Client: I have two sequences. The target is a glyoxalase/bleomycin resistance protein/dioxygenase family protein from Nitritalea halalkaliphila, possibly one domain of it: MKIFIPLLFALLITSLTQAQTQMNTTTPRAAAQIDHIAILVENLPESLSFYQKVFGFPRLEDPFRDEVHAWLGIGHGLSLHLIEDTWTSPTIDKNNHLCFAVSDLQGFIDNLNRLEIGYEDWPGAKKSVTTRPDGIQQIYLQDPNGYWIEVNDSLRP
The binder is a 92-residue minibinder, and this is the starting design: NTINLSMADLEEYQQILEAMEAKAEAMEQARRAGQGGPKEEQIKELKKMALATKVMIRRTKASNLADTPEAQELIAKLEVLLERLKAQLRAL

Here is the predicted structure of the unmutated complex.
């Protein structure tokens, strides 16, 4: 009788351990991660210069090599794809925006001021910063095609 | 960065320009005659020509031949074509 109780307890623990291990080792189906963002631009050299000067994004090799595609590294192996086309710049709602986090928002703003690039807070006050309820500070600017971009300090130490 | 072009390359660009000018004219004439075809196909063709035109302008301006009279005349004609293509796109 004493031997059967220890064996049953060991079988139960082994079964629970196997279930936990199987849950932890399986990749969730339908899991998705961001891979890249692609945007249309009217003038590729202009947009490339903007994202390199403002954000410091390095140019990546792209597979097209056709002077109308440029890939920029945006961190963590992710890329921003600039695709040149002939495009009218529509008014874009500010709620539709790219968002980049920086570790030094004031340093980012100082670079915008040096480049003479405007920015605003969420309501639209020029050269002003919005503080979110969670304490994250954010600004908004537009790229050469009028795309809205949020920059925030969520990477602050 | 200087793009190395030959005079033969400029002649090829001139031939491409003339083909695109002829196509743009034909599309305008067909549209005036009510024979322009599907709007989406017209937009696609105009965008392809506009993109090719922009690339040719940039390459010629960045080339070793940029300051030659031949390149400057080609650029001027390409810029006129580009504005013509954009005007057609806006009308659609």
């Amino acid at each position: 009788m004493k031997i059967f109780i220890p064996l049953l307890f060991a079988l139960l623990i082994t079964s629970l351990t196997q279930a936990q291990t199987q849950m932890n080792t399986t990749t969730p189906r339908a899991a998705a991660q961001i891979d890249h963002i692609a945007i249309l631009v009217e003038n590729l050299p202009e947009s490339l210069s903007f994202y390199q000067k403002v954000f410091g994004f390095p140019r990546l090799e792209d597979p097209f090599r056709d002077e109308v595609h440029a890939w920029l590294g945006i961190g963590h192996g992710l890329s921003l794809h600039l695709i040149e086309d002939t495009w009218t710049s529509p008014t874009i709602d500010k709620n539709n925006h790219l968002c980049f986090a920086v570790s030094d928002l004031q340093g980012f703003i100082d670079n915008l001021n040096r480049l003479e690039i405007g920015y605003e807070d969420w309501p639209g006050a020029k050269k002003s910063v919005t503080t979110r309820p969670d304490g994250i500070q954010q600004i908004y600017l537009q790229d050469p095609n009028g795309y809205w971009i949020e920059v925030n300090d969520s990477l602050r130490p | 960065n200087t793009i190395n072009l030959s005079m033969a390359d400029l002649e090829e660009y001139q031939q491409i320009l003339e083909a695109m000018e002829a196509k743009a004219e034909a599309m305008e004439q067909a549209r005036r005659a009510g024979q322009g075809g599907p709007k989406e196909e017209q937009i696609k063709e105009l965008k392809k020509m506009a993109l090719a035109t922009k690339v040719m302008i940039r390459r010629t301006k960045a080339s070793n031949l940029a300051d030659t009279p031949e390149a400057q005349e080609l650029i001027a004609k390409l810029e006129v074509l580009l504005e013509r293509l954009k005007a057609q796109l806006r009308a659609l």
Where do they meet?

Consultant: On the target, the site is mostly loop: Glu42, Asp66, Glu67, Val68, Asp85, Thr86 and Trp87, with Leu44 and Pro45 from a helix and Glu84 from a strand. It is strongly acidic, with a few greasy or aromatic patches. The binder meets it mainly with helix 2. Lys47, Lys54, Arg58 and Arg59 face the acids, while Ala50, Leu51 and Val55 pack between them. Helix 3 adds Lys86, which pairs with Glu42, and Leu89, which rests on Thr86. Everything here, structures and outcomes alike, is computed from a model's own scoring of the interface; nothing is measured at the bench.

Client: Trial 1 is Ala22 to Arg, in helix 1. What does Ala22 do at the interface?

Consultant: It has no steady contact with the target. Predicted affinity stays level, so the starting design remains the baseline. Arg22 finds no steady contact either, which probably explains the flat result: even a long positive side chain does little from here.

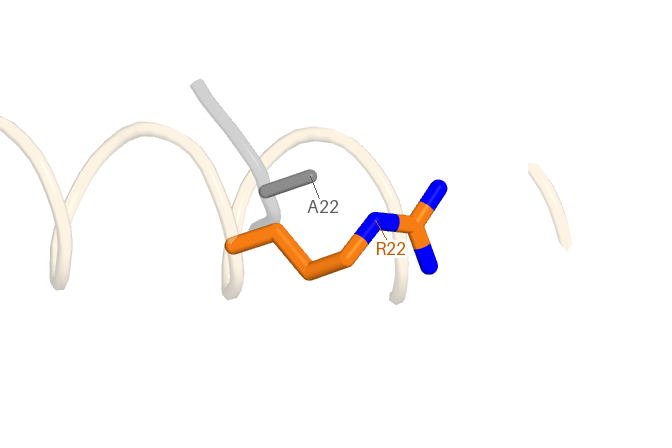
Ala22 to Arg in close-up, with the old side chain gray and the new one orange; no target residue is close enough to be drawn. Only one of the repeated predictions is pictured each time, with dashes for its possible hydrogen bonds; a bond that most other predictions lack is treated as absent in the text.

Client: Trial 2 takes Glu70 to Ala, in helix 3. Does removing a negative charge matter against such an acidic target?

Consultant: Glu70 makes no steady target contact to begin with. The calculation sees no real difference, and the baseline holds. Ala70 is equally out of touch, so the lost charge is probably too remote to count.

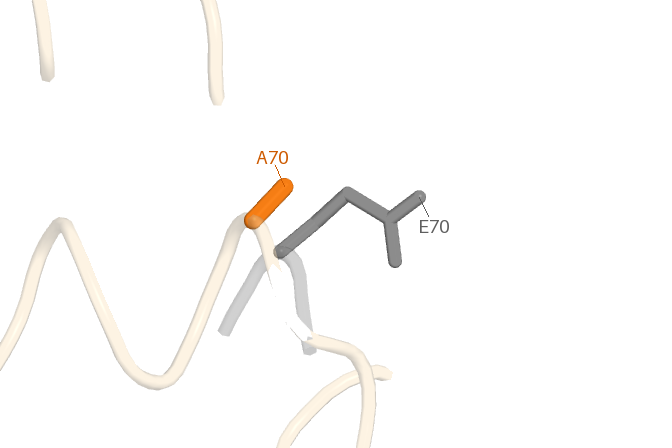
Glu70 to Ala in close-up; no target residue is near enough to be drawn.

Client: Trial 3 changes Leu89 to His, near the end of helix 3, where Leu89 packs against the target's Thr86. What happens?

Consultant: The mutation is predicted to improve binding, and it becomes the new baseline. His89 now lies against the target's Trp87, and the binder's Leu46, Lys47 and Ala50 also pack there. Lys86 gives up its salt bridge with Glu42, and Lys47 no longer packs on Asp85. A likely reason is that a polar aromatic ring suits Trp87 better than an aliphatic chain does.

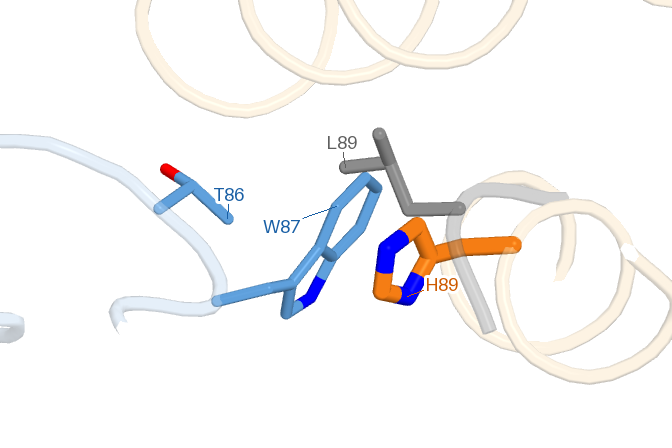
Leu89 to His in close-up, with the target's Thr86 and Trp87.

Client: Trial 4 is Leu51 to Arg, in helix 2. Leu51 packs on the target's Val68 and Glu84. Could an arginine exploit that glutamate?

Consultant: The calculation strongly disfavors it, and the baseline stays put. The model no longer settles on a trustworthy arrangement of the two proteins, so there are no new contacts to interpret. Probably a bulky charged group is a poor replacement for a greasy one beside Val68.

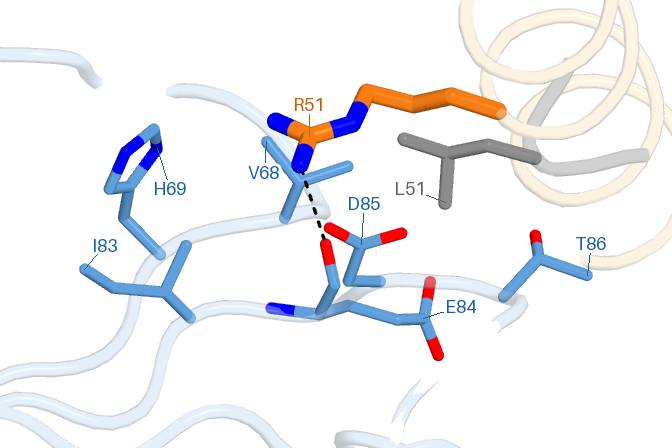
Leu51 to Arg in close-up, with the target's Val68, His69, Ile83, Glu84, Asp85 and Thr86.

Client: Trial 5 swaps Arg59 for Met, also in helix 2. Arg59 packs on the target's Glu67 and forms a salt bridge with it. Is that charge essential?

Consultant: Apparently not: predicted affinity is essentially unchanged, and the baseline is kept. The binder shifts in its predicted position, and Met59 packs on Phe4 and Glu67 of the target. Greasy contact may be making up for the lost charge pairing.

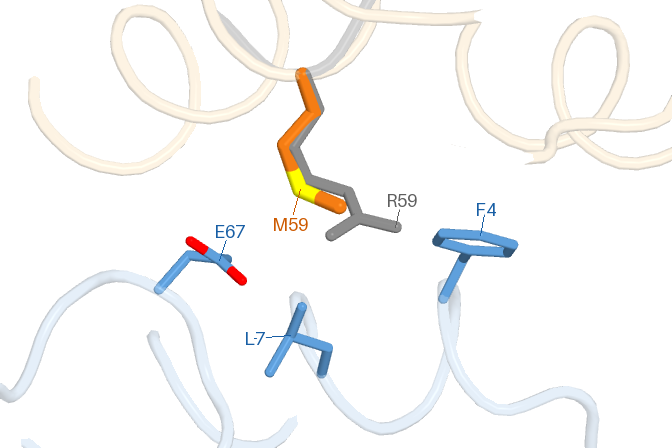
Arg59 to Met in close-up, the old binder laid onto the new pose, with the target's Phe4, Leu7 and Glu67.

Client: Trial 6 is Ile3 to Met, in the loop at the binder's start. Does Ile3 contribute?

Consultant: Only a marginal touch on the target's Glu67. Binding is predicted to be no different, so the baseline carries on. Met3 makes the same faint contact, and exchanging one greasy side chain for another at the fringe probably changes little.

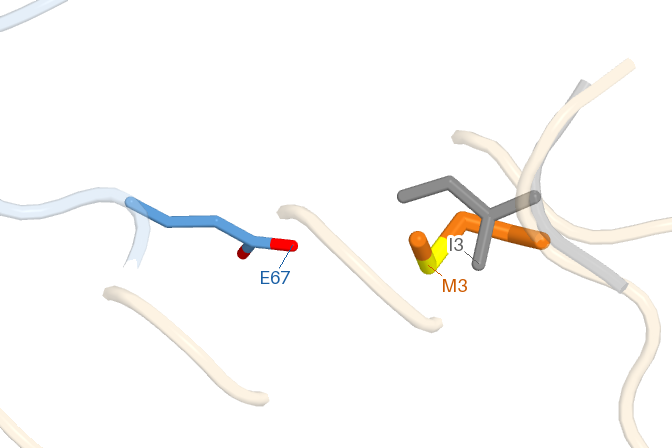
Ile3 to Met in close-up, with the target's Glu67.

Client: Trial 7 turns Arg58 into Tyr, in helix 2. What would be given up?

Consultant: Arg58 does three jobs: it packs on the target's Pro45, hydrogen-bonds to the backbone of Glu67 and forms a salt bridge with Glu84. Replacing it is predicted to impair binding severely, and the baseline stands. The model offers no dependable placement for the variant, so Tyr58's contacts cannot be read. Tyrosine could still pack, but it carries no positive charge for Glu84, which is the likely problem.

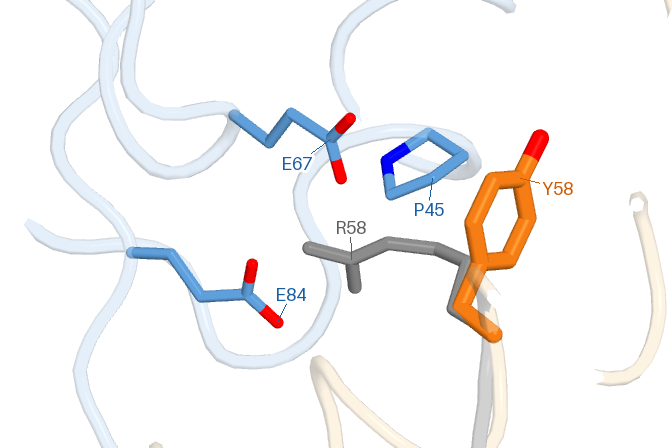
Arg58 to Tyr in close-up, the variant laid onto the earlier design's pose, with the target's Pro45, Glu67 and Glu84.

Client: Trial 8 is Lys54 to Leu, one helical turn before Arg58. What does the lysine hold?

Consultant: In the current baseline, Lys54 forms salt bridges with the target's Glu42 and Glu84, hydrogen-bonds to Thr86 and to the backbone of Glu42 and Asp85, and packs on Thr86. With leucine there, predicted affinity decreases sharply, and the baseline is retained. The predicted complex loses its definition, leaving no contacts to describe. Leucine can neither pair with the acids nor hydrogen-bond through its side chain, a plausible cause.

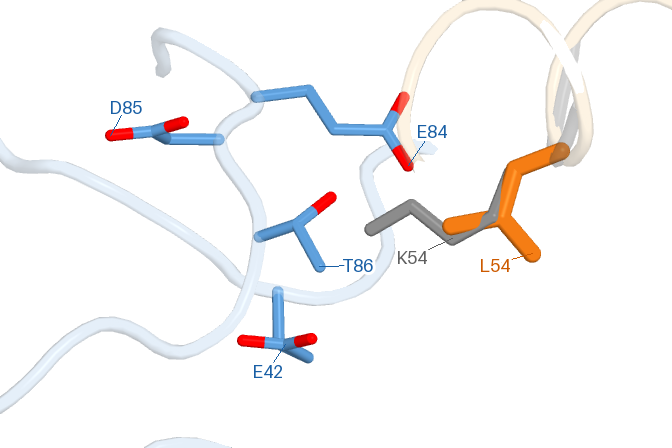
Lys54 to Leu in close-up, the variant laid onto the earlier design's pose, with the target's Glu42, Glu84, Asp85 and Thr86.

Client: Trial 9 returns to Leu51, which still packs on Val68 and Glu84, and makes it Asn. This one is polar but uncharged, and smaller than arginine. Is it tolerated?

Consultant: No, it is heavily disfavored by the calculation, and the baseline remains. Again the model cannot place the binder with confidence. Since a large charged residue and a smaller neutral one both fail here, the shared fault is probably polarity in a spot that wants grease.

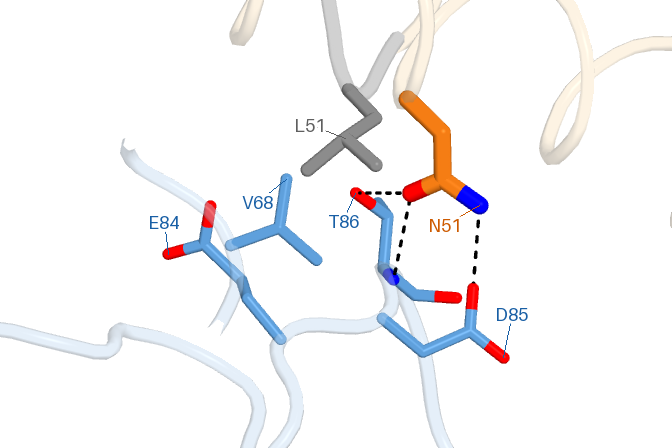
Leu51 to Asn in close-up, with the target's Val68, Glu84, Asp85 and Thr86.

Client: Trial 10 trims His89 to Ala. The histidine packs on the target's Trp87. How much of it is needed?

Consultant: More than alanine supplies: the mutation is predicted to impair binding, though not drastically, and His89 stays in the baseline. Ala89 still packs on Trp87, and Lys54 gains packing on Glu84. The small side chain probably offers Trp87 too little surface, and no aromatic ring.

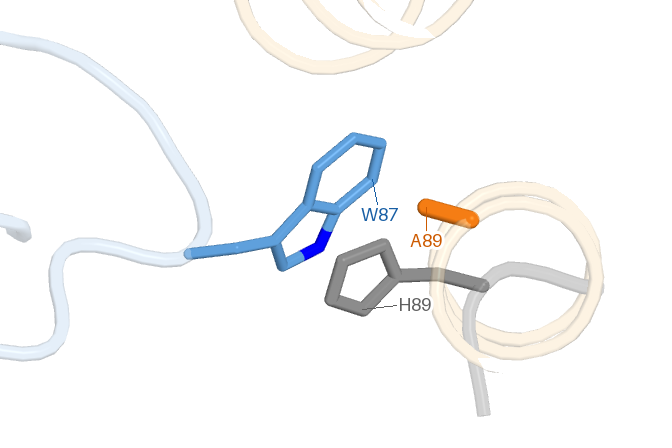
His89 to Ala in close-up, with the target's Trp87.

Client: Trial 11 is Arg58 to Glu. So the residue that pairs with Glu84, packs on Pro45 and hydrogen-bonds to the backbone of Glu67 now has the opposite charge?

Consultant: Yes, and predicted affinity falls steeply; the baseline is untouched. No reliable pose emerges. A negative side chain facing Glu67 and Glu84 should be repelled, and like tyrosine it lacks the positive charge Arg58 brings.

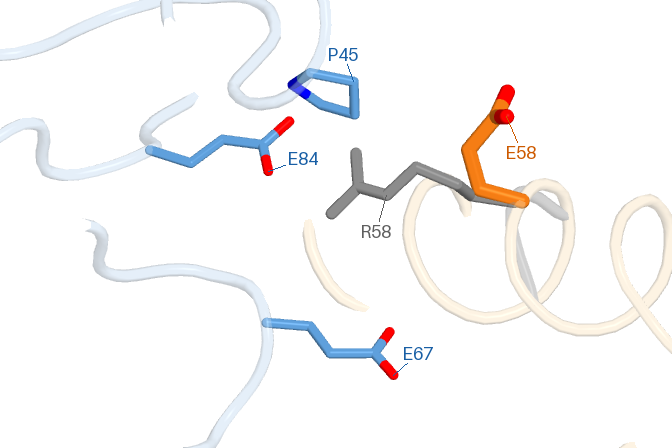
Arg58 to Glu in close-up, the variant laid onto the earlier design's pose, with the target's Pro45, Glu67 and Glu84.

Client: Trial 12 converts Lys47 to Asn, in helix 2. Lys47 forms a salt bridge with the target's Asp85, hydrogen-bonds to the backbone of Thr86 and packs on Trp87. What becomes of them?

Consultant: The salt bridge goes, yet the mutation is favored by the calculation and enters the baseline. Asn47 keeps the hydrogen bond to Thr86's backbone, adds another to Thr86 and still packs on Trp87. Nearby, Ile43's backbone now hydrogen-bonds to Trp87 and Val55 packs on Glu67, while Lys54 loses its salt bridge with Glu42 and its bond to Asp85's backbone. A short polar side chain seems to suit Thr86 better than a long charged one.

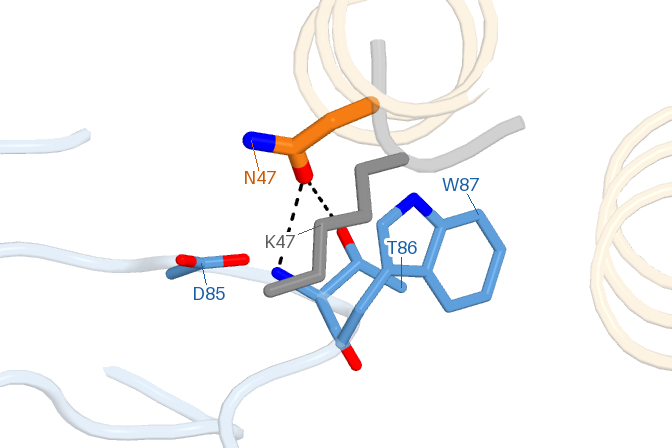
Lys47 to Asn in close-up, with the target's Asp85, Thr86 and Trp87.

Client: Trial 13 is Lys77 to Glu, a charge reversal in helix 3. Does Lys77 reach the target?

Consultant: Not steadily. The prediction barely moves, and the baseline is unchanged. Glu77 makes no steady contact either, so even a reversed charge is probably too far off to matter.

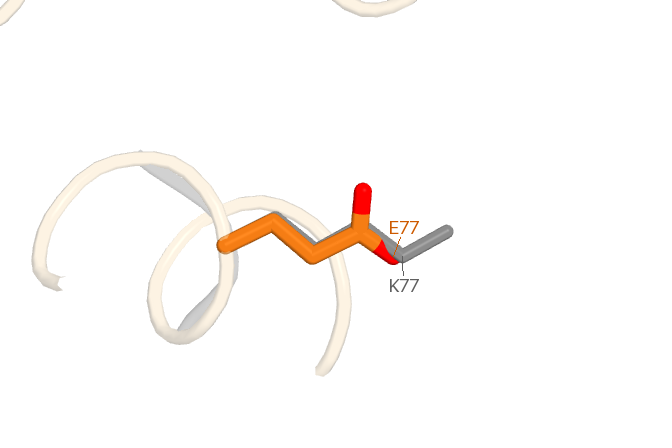
Lys77 to Glu in close-up; no target residue lies close enough to be drawn.

Client: Trial 14 goes the other way, Gln15 to Lys in helix 1. Does an extra positive charge help?

Consultant: Gln15 has no steady contact with the target, and the swap leaves predicted affinity where it was, so the baseline persists. Lys15 gains no steady contact. Positive charge probably pays only where it can reach the acids.

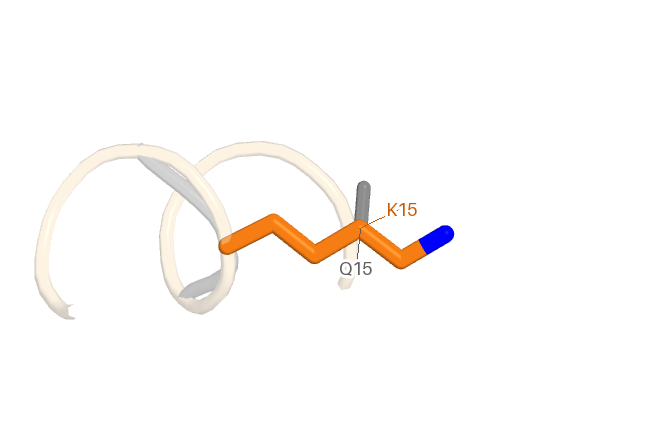
Gln15 to Lys in close-up, the old binder laid onto the new pose; no target residue is close enough to be drawn.

Client: Trial 15 changes Ile43 to Ala, at the start of the helix 2 contact surface. Ile43 hydrogen-bonds to the target's Trp87 through its backbone. Does the side chain count?

Consultant: It seems to, because predicted affinity increases when it is cut back, and Ala43 joins the baseline. The backbone hydrogen bond to Trp87 is still there, as it does not depend on the side chain. The listed contacts do not otherwise change, so they leave the gain unexplained.

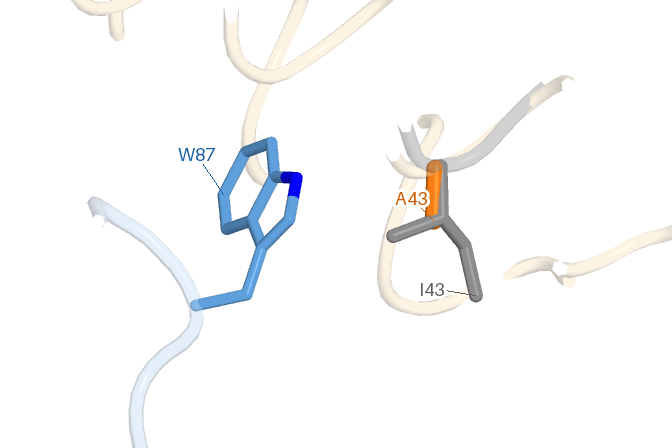
Ile43 to Ala in close-up, with the target's Trp87.

Client: Trial 16 is Leu46 to Met, in helix 2, where Leu46 packs on Trp87. Is a more flexible greasy chain any different?

Consultant: Hardly: the calculation ranks the two alike, and the baseline keeps leucine. Met46 also packs on Trp87, although Ala50 loses its own contact there. The similar greasy character of the two side chains likely accounts for the tie.

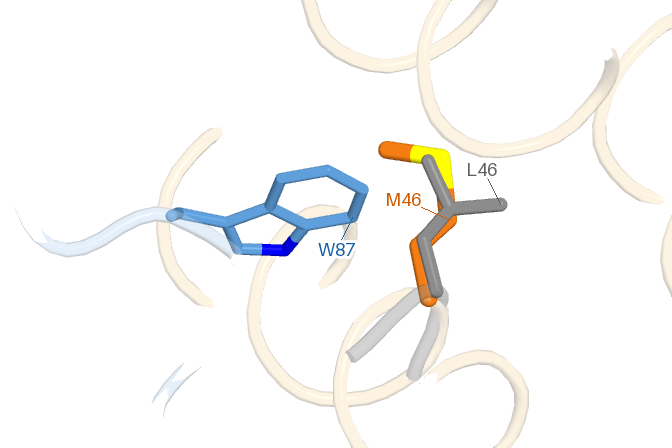
Leu46 to Met in close-up, with the target's Trp87.

Client: Trial 17 revisits Arg59, which packs on Glu67 and pairs with it, and makes it Gln. How does that compare?

Consultant: Binding is predicted to weaken, and the baseline keeps arginine. The pose shifts, and Gln59 only grazes Glu67. Glutamine has neither arginine's charge nor methionine's greasy character, which may be why it fares worse here while methionine broke even on the earlier baseline.

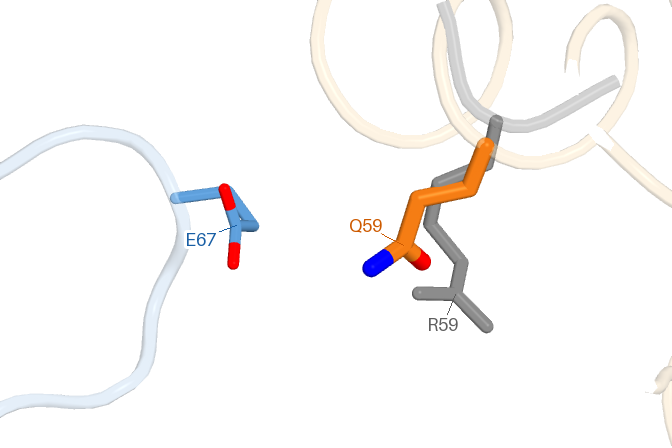
Arg59 to Gln in close-up, with the target's Glu67.

Client: Trial 18 puts Leu back in place of His89, which packs on Trp87, now with Asn47 and Ala43 present. Does the histidine still matter?

Consultant: Very much: the reversal is predicted to impair binding badly, and the baseline holds. Leu89 returns to Thr86, and the Trp87 contacts from Ala43's backbone, Leu46 and Ala50 disappear. Lys86 regains its salt bridge with Glu42, Asn47 hydrogen-bonds to Asp85 and Lys54 packs on Glu84, but these do not compensate. Leucine probably lacks the aromatic, polar character that suits Trp87.

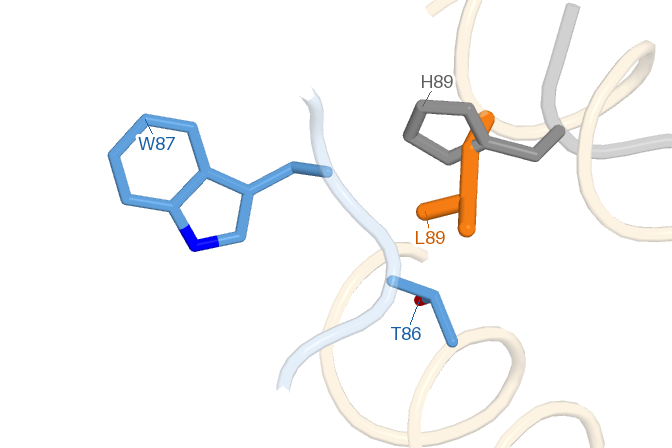
His89 to Leu in close-up, with the target's Thr86 and Trp87.

Client: Which design stands at the end?

Consultant: The baseline with Leu89 to His, Lys47 to Asn and Ile43 to Ala, whose predicted affinity is far higher than the starting design's. The model is confident of its interface. This is the final sequence: NTINLSMADLEEYQQILEAMEAKAEAMEQARRAGQGGPKEEQAKELNKMALATKVMIRRTKASNLADTPEAQELIAKLEVLLERLKAQHRAL

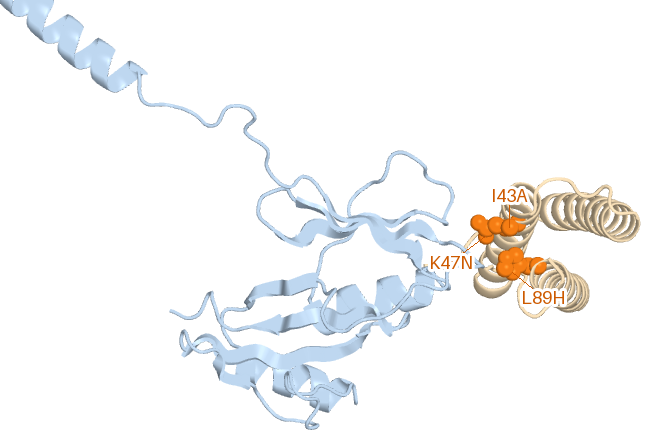
The whole final complex, target pale blue and binder pale orange, with the side chains that differ from the start as orange spheres.

Client: So what does this target want from a binder?

Consultant: The predictions favor a helix that alternates grease and positive charge along the acidic loops. Position 51 needs a greasy side chain against Val68 and Glu84; both polar replacements fail badly. Position 54 favors lysine, for Glu84, Thr86 and the backbone of Glu42. Position 58 favors arginine, for Glu84, Pro45 and the backbone of Glu67; neither an aromatic nor an acid replaces it. Position 59 is looser: arginine or methionine serves beside Glu67, glutamine less well.

Around Thr86 and Trp87, the needs differ. Position 89 favors histidine over alanine and, by a wider margin, leucine. Position 46 accepts leucine or methionine, position 47 prefers asparagine to lysine, and position 43 prefers alanine to isoleucine, for reasons the contacts do not reveal. Ala50, Val55 and Lys86 also touch the target, but no trial tests them.

What to avoid is polarity at 51, loss of positive charge at 54 or 58, and the assumption that every salt bridge is worth keeping, since position 47 does better without one. Changes at 15, 22, 70 and 77, away from the interface, or at 3 on its fringe, promise little.